# Shaping a nanobody against ribonuclease VapC

The target is VapC, an RNA-cleaving toxin of the kind found in bacterial toxin-antitoxin systems. Its site is a largely helical surface that mixes oily and acidic side chains. All structures and binding effects here are computed, not measured.

Target sequence: MSYLIDTNVLSELRRRSPDPGVAAWFAQRPATTLYVSVLTLGEIRKGIEGVTDDRRRQALLDWLETDLPAFFTGRVLPIDRAVADRWGRLVAAAGRPLPAIESLLAATALTHDLVLVTRNSKDFAGLPVVTLNPWST

Starting nanobody: QVQLVESGGGLVQAGGSLRLSCAASGSVSGIDAMGWYRQAPGKQRDFLAVITRGGITDYADSVKGRFTISRDNAKNTAYLQMNSLKVEDTAVYYCAAYVFKPTFAKYWGQGTQVTVSS

Structure prediction before any mutation:
Amino acid sequence: MSYLIDTNVLSELRRRSPDPGVAAWFAQRPATTLYVSVLTLGEIRKGIEGVTDDRRRQALLDWLETDLPAFFTGRVLPIDRAVADRWGRLVAAAGRPLPAIESLLAATALTHDLVLVTRNSKDFAGLPVVTLNPWST
Amino acid sequence: QVQLVESGGGLVQAGGSLRLSCAASGSVSGIDAMGWYRQAPGKQRDFLAVITRGGITDYADSVKGRFTISRDNAKNTAYLQMNSLKVEDTAVYYCAAYVFKPTFAKYWGQGTQVTVSS
């Protein structure tokens, strides 16, 4: 079983005292089963651009630019042709407007047969993606 | 704890080659990835290459095709083969080791100077 982990999971694991359920879930998974989207890296970059404390900003930049690429080497998934095609089918079938980031994450998970690990399972309600919330298990 | 010692730096002519080594010691069984970085004077430390325990690699665009990372898991040593060196490759080169469980830990070496002359 392999997993696509989102921004909230990665941010939680960086906290000084992360949620025990999230930490335990992460510790029990081989690194080779954990994937991240390029969109999640972009969301982290967006968040860093709003940080005004120079020391905290530099620590977050080191995390984003060195640690995450090292941890996810070979497991950073692009929005490529296959994912974009899946996304188009997903959005067309939904019958309602879908937020772009969430629907692209769902399309990524579907394309690669991944469980989407997120705190916000309701954002994906009605979509054919399997989700897991490590905060509630 | 993990200790890292870089070696193989020095002076080399532009267009030349150099091979850096990074030997890890201490609690080495937990090392999941090793990487190479460099820092030129007055600049930030830049990512160059990373290799996982399983041999999966990634490279910065600026060195792709010229630099090759490898590792010897039995010796707990990572290598950086640097070919077609340019004056702009002059920097202190740092090795890093990553231990991912239970949460991220990162260790740095002290660095080795590489100077590329024209």

Numbering runs sequentially along each chain, following no antibody scheme. Swaps are always in the nanobody, and the starting design is the first lead.

At the outset, the nanobody's CDR2 rests against the target's Ala70 and Thr73. In CDR3, Phe100 and Phe104 meet VapC's Phe71, while Lys106 forms salt bridges with its Asp62 and Asp67.

## Mutant 1

Is Val50→Ile + Thr103→Ala a predicted upgrade over the starting design? Yes, a large one, and it becomes the current lead.

In CDR2, Ile50 keeps valine's contacts with the target's Ala70 and Thr73, and its extra carbon may improve the fit. Position 103, in CDR3, has no lasting contact either way, so the contacts leave the gain unexplained.

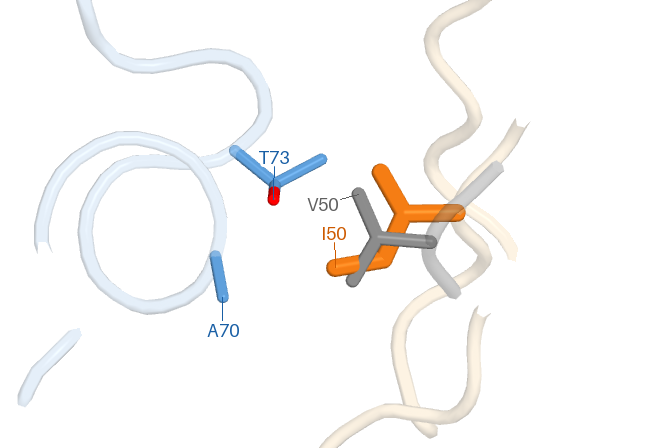
Val50→Ile beside the target's Ala70 and Thr73, with the old side chain gray, the new one orange and target residues blue. In every panel, a dashed line is a polar contact in that particular model; some don't hold up in repeat predictions, and the text doesn't count them.

## Mutant 2

Gain, loss or no change from Ile50→Val + Lys101→Leu? A large predicted loss, so the current lead stays.

No reliable binding arrangement emerges. CDR3's Lys101 hydrogen-bonds to the target backbone at Ala27 and Arg29, which leucine's side chain cannot do. Undoing the earlier swap at 50 may also contribute.

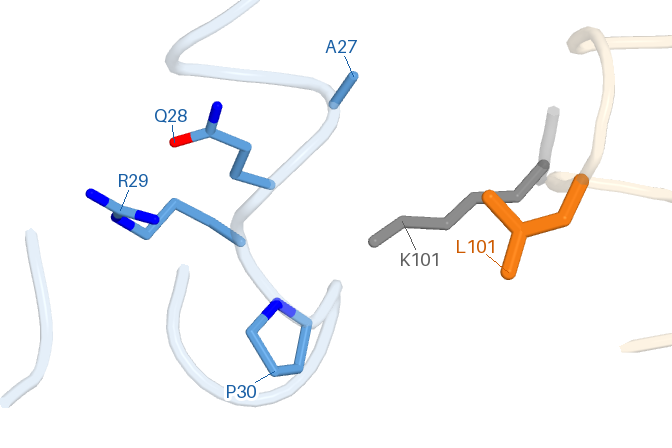
Lys101→Leu, overlaid on the earlier pose, near the target's Ala27, Arg29 and Pro30.

## Mutant 3

Does Ile56→Gly + Ala103→Thr + Ala105→Ser cost any predicted binding? No, it gains a great deal and becomes the current lead.

The nanobody shifts. CDR2 lets go of the target's Thr73, while the restored Thr103 now nestles against its Leu13 and Pro18, and Ser105 grazes its Asp67. In the framework, Tyr37 leaves VapC's Thr66 to hydrogen-bond with its Asp62, and Phe47 takes over that threonine. The new seating may matter more than any single swap.

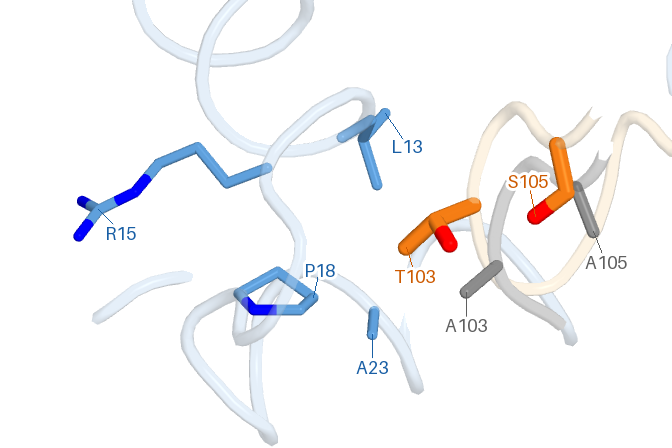
Ala103→Thr + Ala105→Ser near the target's Leu13 and Pro18, with the old binder overlaid on the new pose.

## Mutant 4

Is Phe100→Asp + Phe104→Asp an upgrade over the current lead? No, it's a steep predicted downgrade, and is dropped.

In the lead, Phe100 lies against the target's Asp67, Ala70 and Phe71. Phe104 fills a mostly hydrophobic pocket of VapC's Leu13, Phe26, Trp63, Asp67, Leu68 and Phe71, and makes a backbone-to-backbone hydrogen bond with that Leu13. The mutant finds no convincing fit, plausibly because acids suit neither oily walls nor a neighboring aspartate.

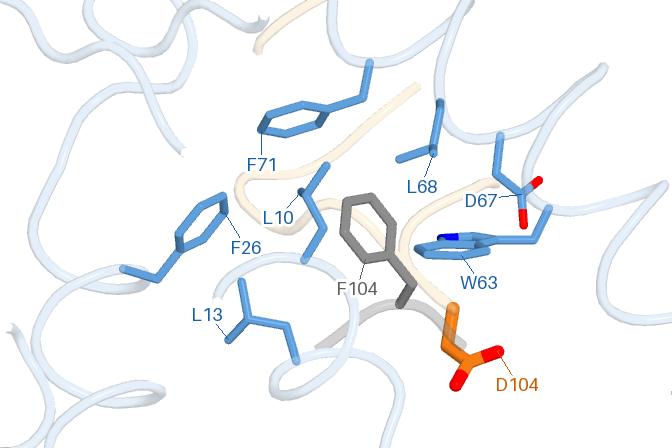
Phe104→Asp among the target's Leu13, Phe26, Trp63 and Phe71.

## Mutant 5

Gain, loss or no change from Phe104→Ile + Ser105→Phe? A heavy predicted loss, and the lead stands.

The complex cannot be modelled with confidence. Isoleucine is oily but lacks the flat ring that occupies the pocket, and Phe105 may crowd a spot where serine only skims the target's Asp67.

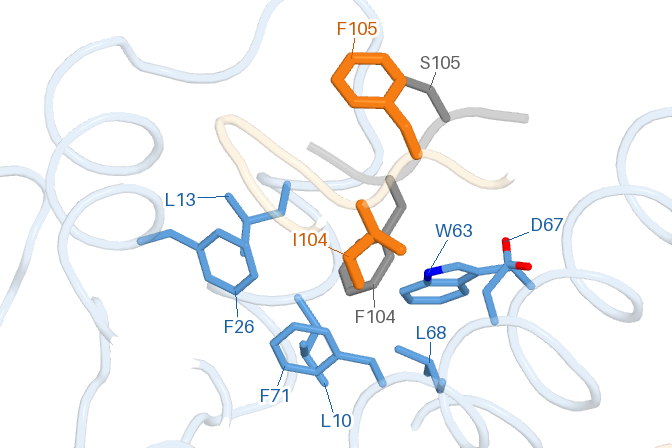
Phe104→Ile + Ser105→Phe by the target's Leu13, Trp63 and Asp67.

## Mutant 6

Does Phe100→Trp + Pro102→Lys + Phe104→Tyr cost any predicted binding? Yes, much is lost, so it is set aside.

The nanobody docks differently. Trp100 moves to the target's Leu13, Pro18, Ala23 and Phe26, roughly where Pro102 lightly rested, and Lys102 brushes its Asp67. Tyr104 stays in the pocket and hydrogen-bonds to VapC's Trp63, but loses the backbone bond to its Leu13. Staying aromatic is not enough in this combination.

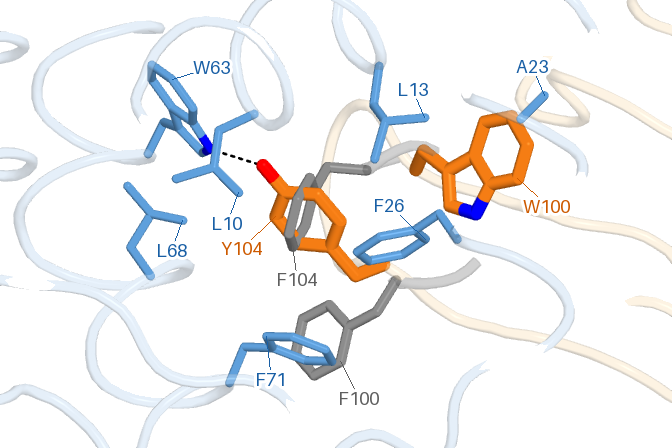
Phe104→Tyr + Phe100→Trp with the target's Leu13, Phe26, Trp63 and Phe71.

## Mutant 7

Is Ser105→Tyr + Lys106→Thr an upgrade over the current lead? No, it's a predicted downgrade, and is not kept.

The pose changes, and neither new side chain holds onto VapC. Neutral threonine cannot replace lysine's salt bridges to the target's Asp62 and Asp67, a likely part of the cost.

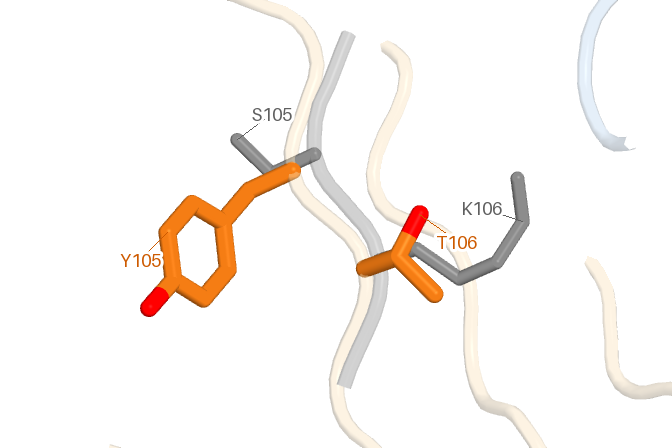
Lys106→Thr + Ser105→Tyr, with the old binder overlaid on the new pose and no target residue close enough to draw.

## Mutant 8

Gain, loss or no change from Tyr98→Arg + Pro102→Phe? A large predicted loss, leaving the lead in place.

CDR3's Tyr98 hydrogen-bonds to the target's Thr66 and leans on both it and Asp67. The mutant has no dependable pose. Arginine gives up that ring, and losing proline may loosen the loop's turn.

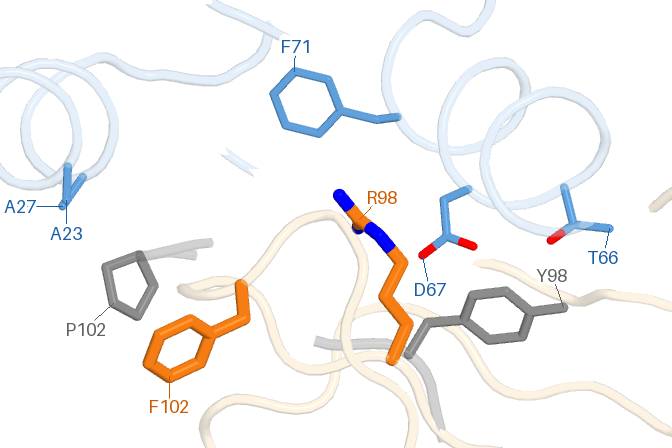
Tyr98→Arg + Pro102→Phe, overlaid on the earlier pose, near the target's Ala23, Ala27, Thr66 and Asp67.

## Mutant 9

Does Phe100→Lys + Lys101→Asn + Lys106→Thr cost any predicted binding? Yes, a great deal, and it is discarded.

No clear docking remains. The ring against the target's Phe71 goes, as do the salt bridges. Asparagine is also probably too short to copy Lys101's bonds, which in this lead reach the target backbone at Phe26 and Arg29.

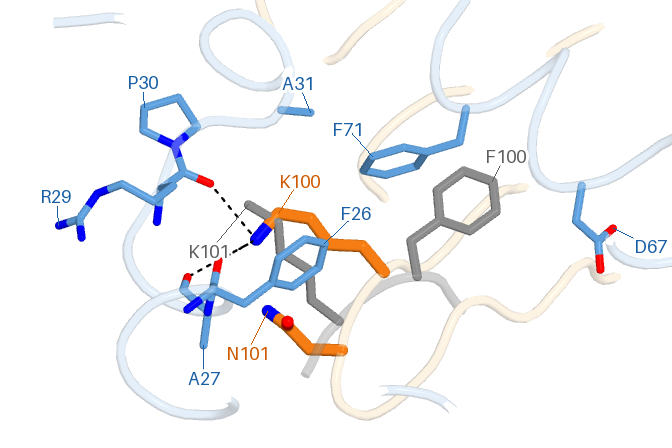
Phe100→Lys + Lys101→Asn near the target's Phe26, Arg29 and Phe71.

## Mutant 10

Is Gly54→Asp + Val99→Gly an upgrade over the current lead? No, it's a sharp predicted downgrade, so the lead holds.

Neither position, in CDR2 and CDR3 respectively, steadily touches VapC before or after. Yet Tyr98 loses its hydrogen bond to the target's Thr66, and Lys101 its contact with the target's Ala27. A flexible glycine between them may unsettle CDR3.

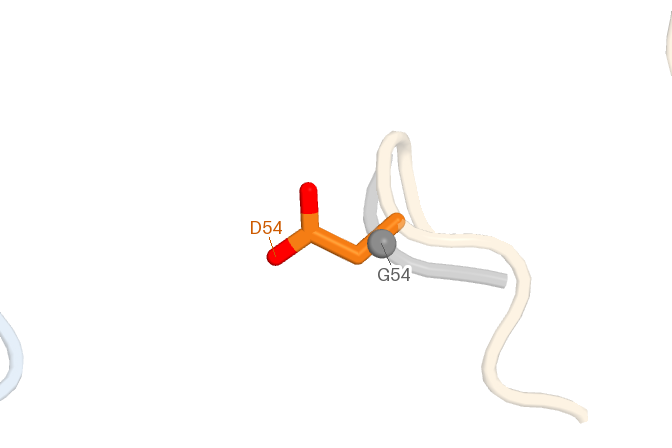
Gly54→Asp, with no target residue near enough to draw.

## Mutant 11

Gain, loss or no change from Lys101→Arg + Thr103→Ser? A predicted gain, making this the current lead.

Arg101 keeps the bonds to the target backbone at Phe26 and Arg29, still lies against Phe26, and trades contact with VapC's Ala27 for its Phe71. Ser103 retains the target's Leu13 but releases Pro18. Arginine's flat, charged tip may suit both backbone oxygens and aromatic neighbors, though the swaps are not tested separately.

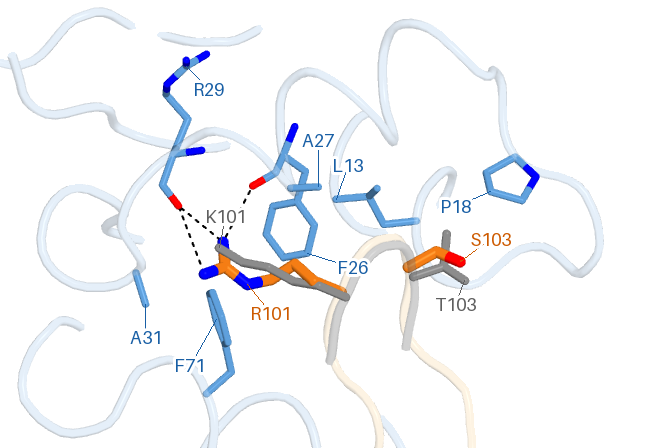
Lys101→Arg + Thr103→Ser with the target's Leu13, Phe26, Arg29 and Phe71.

## Mutant 12

Does Pro102→Val + Phe104→His cost any predicted binding? Yes, the loss is large, and the lead is unchanged.

In an altered pose, Val102 grazes the target's Asp67, and His104 retains only its Phe26 and Phe71. A smaller, more polar ring probably fills the pocket poorly, and the loop also lacks proline's stiffness.

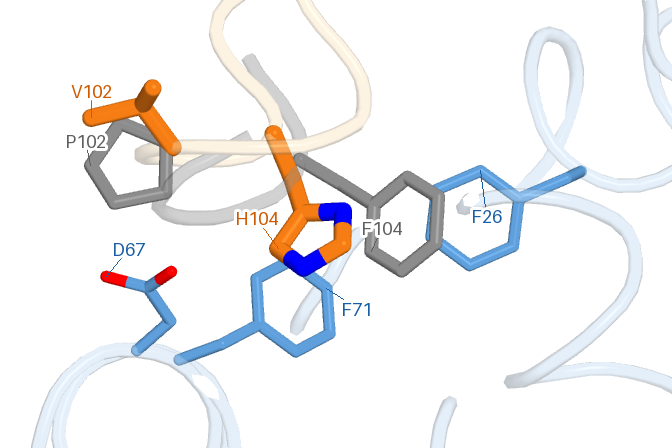
Phe104→His + Pro102→Val near the target's Phe26, Asp67 and Phe71, with the old binder overlaid on the new pose.

## Mutant 13

Is Ile50→Thr + Phe104→Glu an upgrade over the current lead? No, it's a major predicted downgrade, and is dropped.

No trustworthy complex forms. Ile50 now only skims the target's Thr66 and Ala70, so placing an acid in the hydrophobic pocket is the likelier cause.

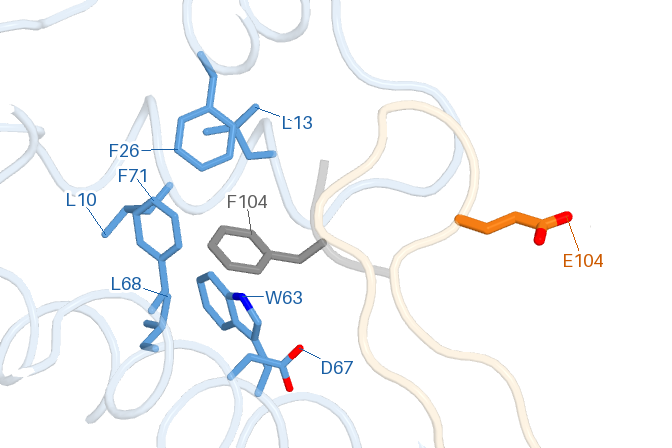
Phe104→Glu, overlaid on the earlier pose, among the target's Leu13, Phe26, Trp63 and Phe71.

## Mutant 14

Gain, loss or no change from Arg101→Phe + Phe104→Leu? A steep predicted loss, so the lead stays.

The interface rearranges. Phe101 gives up arginine's backbone bonds and settles against the target's Leu10, Leu13, Leu68 and Phe71, while Leu104 keeps just its Phe26 and Phe71. Oily contact alone apparently cannot replace the lead's arrangement.

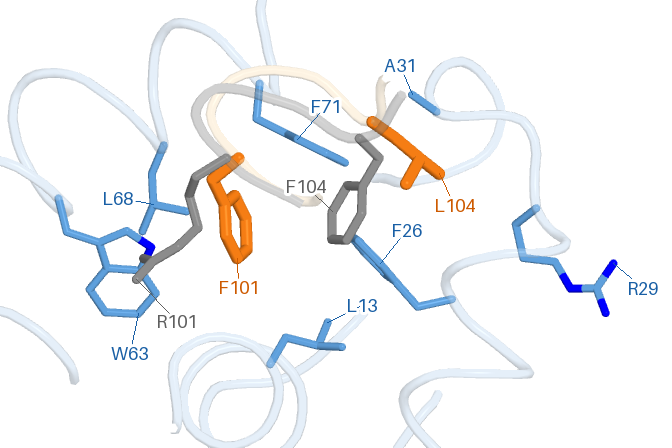
Arg101→Phe + Phe104→Leu near the target's Leu13, Phe26 and Phe71, with the old binder overlaid on the new pose.

## Mutant 15

Does Phe100→Tyr + Phe104→Ala cost any predicted binding? Yes, a lot, and it is not carried forward.

The binding mode becomes uncertain. Alanine would leave the pocket mostly empty, which could mask any effect of tyrosine's added hydroxyl.

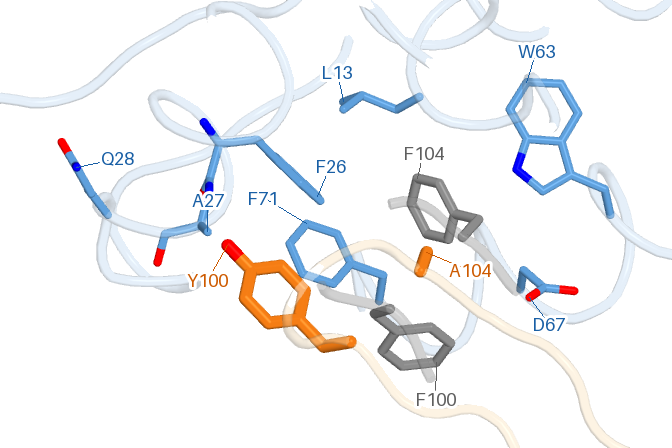
Phe104→Ala + Phe100→Tyr, overlaid on the earlier pose, by the target's Phe26, Trp63 and Phe71.

## Mutant 16

Is Arg101→Gly + Lys106→Tyr an upgrade over the current lead? No, it's a large predicted downgrade, and the lead remains.

The nanobody sits differently, with Gly101 brushing the target's Leu13 and Arg14, and Tyr106 against its Ala27. Arginine's backbone bonds and lysine's salt bridges both vanish, probably removing the loop's polar anchors.

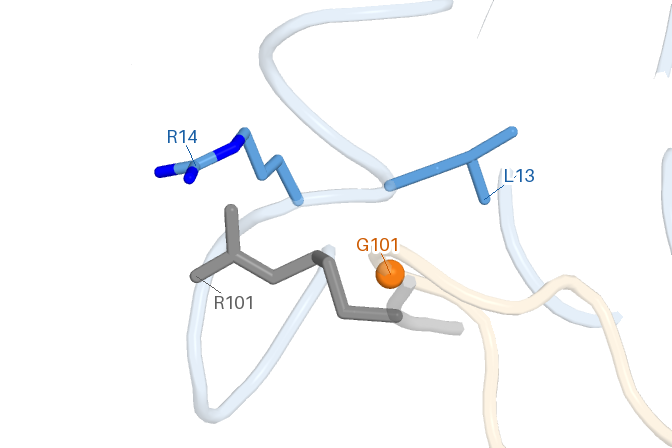
Arg101→Gly near the target's Leu13 and Arg14, with the old binder overlaid on the new pose.

## What VapC wants from a binder

The best design is mutant 11, predicted to bind far better than the start. Its net swaps are Val50→Ile + Ile56→Gly + Lys101→Arg + Thr103→Ser + Ala105→Ser.

Final sequence: QVQLVESGGGLVQAGGSLRLSCAASGSVSGIDAMGWYRQAPGKQRDFLAIITRGGGTDYADSVKGRFTISRDNAKNTAYLQMNSLKVEDTAVYYCAAYVFRPSFSKYWGQGTQVTVSS

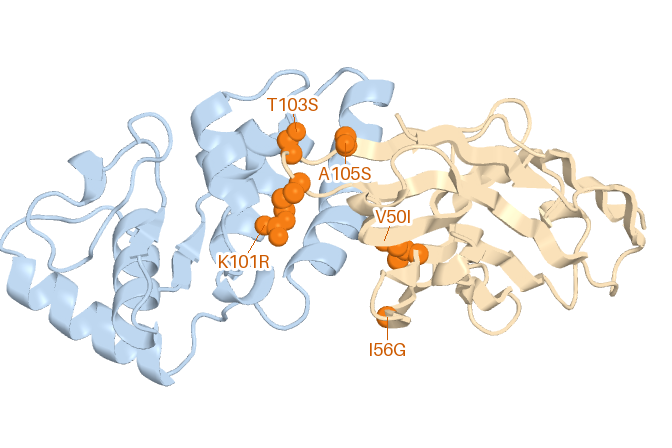
The final complex, with VapC pale blue, the nanobody pale orange and side chains that differ from the start as orange spheres.

The predictions favor an interface carried by CDR3. Phe104 fills the target's pocket around Leu13, Phe26, Trp63, Leu68 and Phe71, with Phe100 alongside. Position 101 suits a long, positive hydrogen-bond donor for the target backbone at Phe26 and Arg29. Lys106 pairs with VapC's Asp62 and Asp67, Tyr98 bonds to its Thr66, and a small residue at 103 meets its Leu13. From the framework, Tyr37, Gln44 and Phe47 engage the target's Asp62, Gln58 and Thr66, respectively.

The predictions disfavor replacing either CDR3 phenylalanine, removing the positive charge at 101 or 106, adding bulk at 105, and disturbing Val99 or Pro102. Since every mutant combines swaps, these preferences for individual positions remain inferences.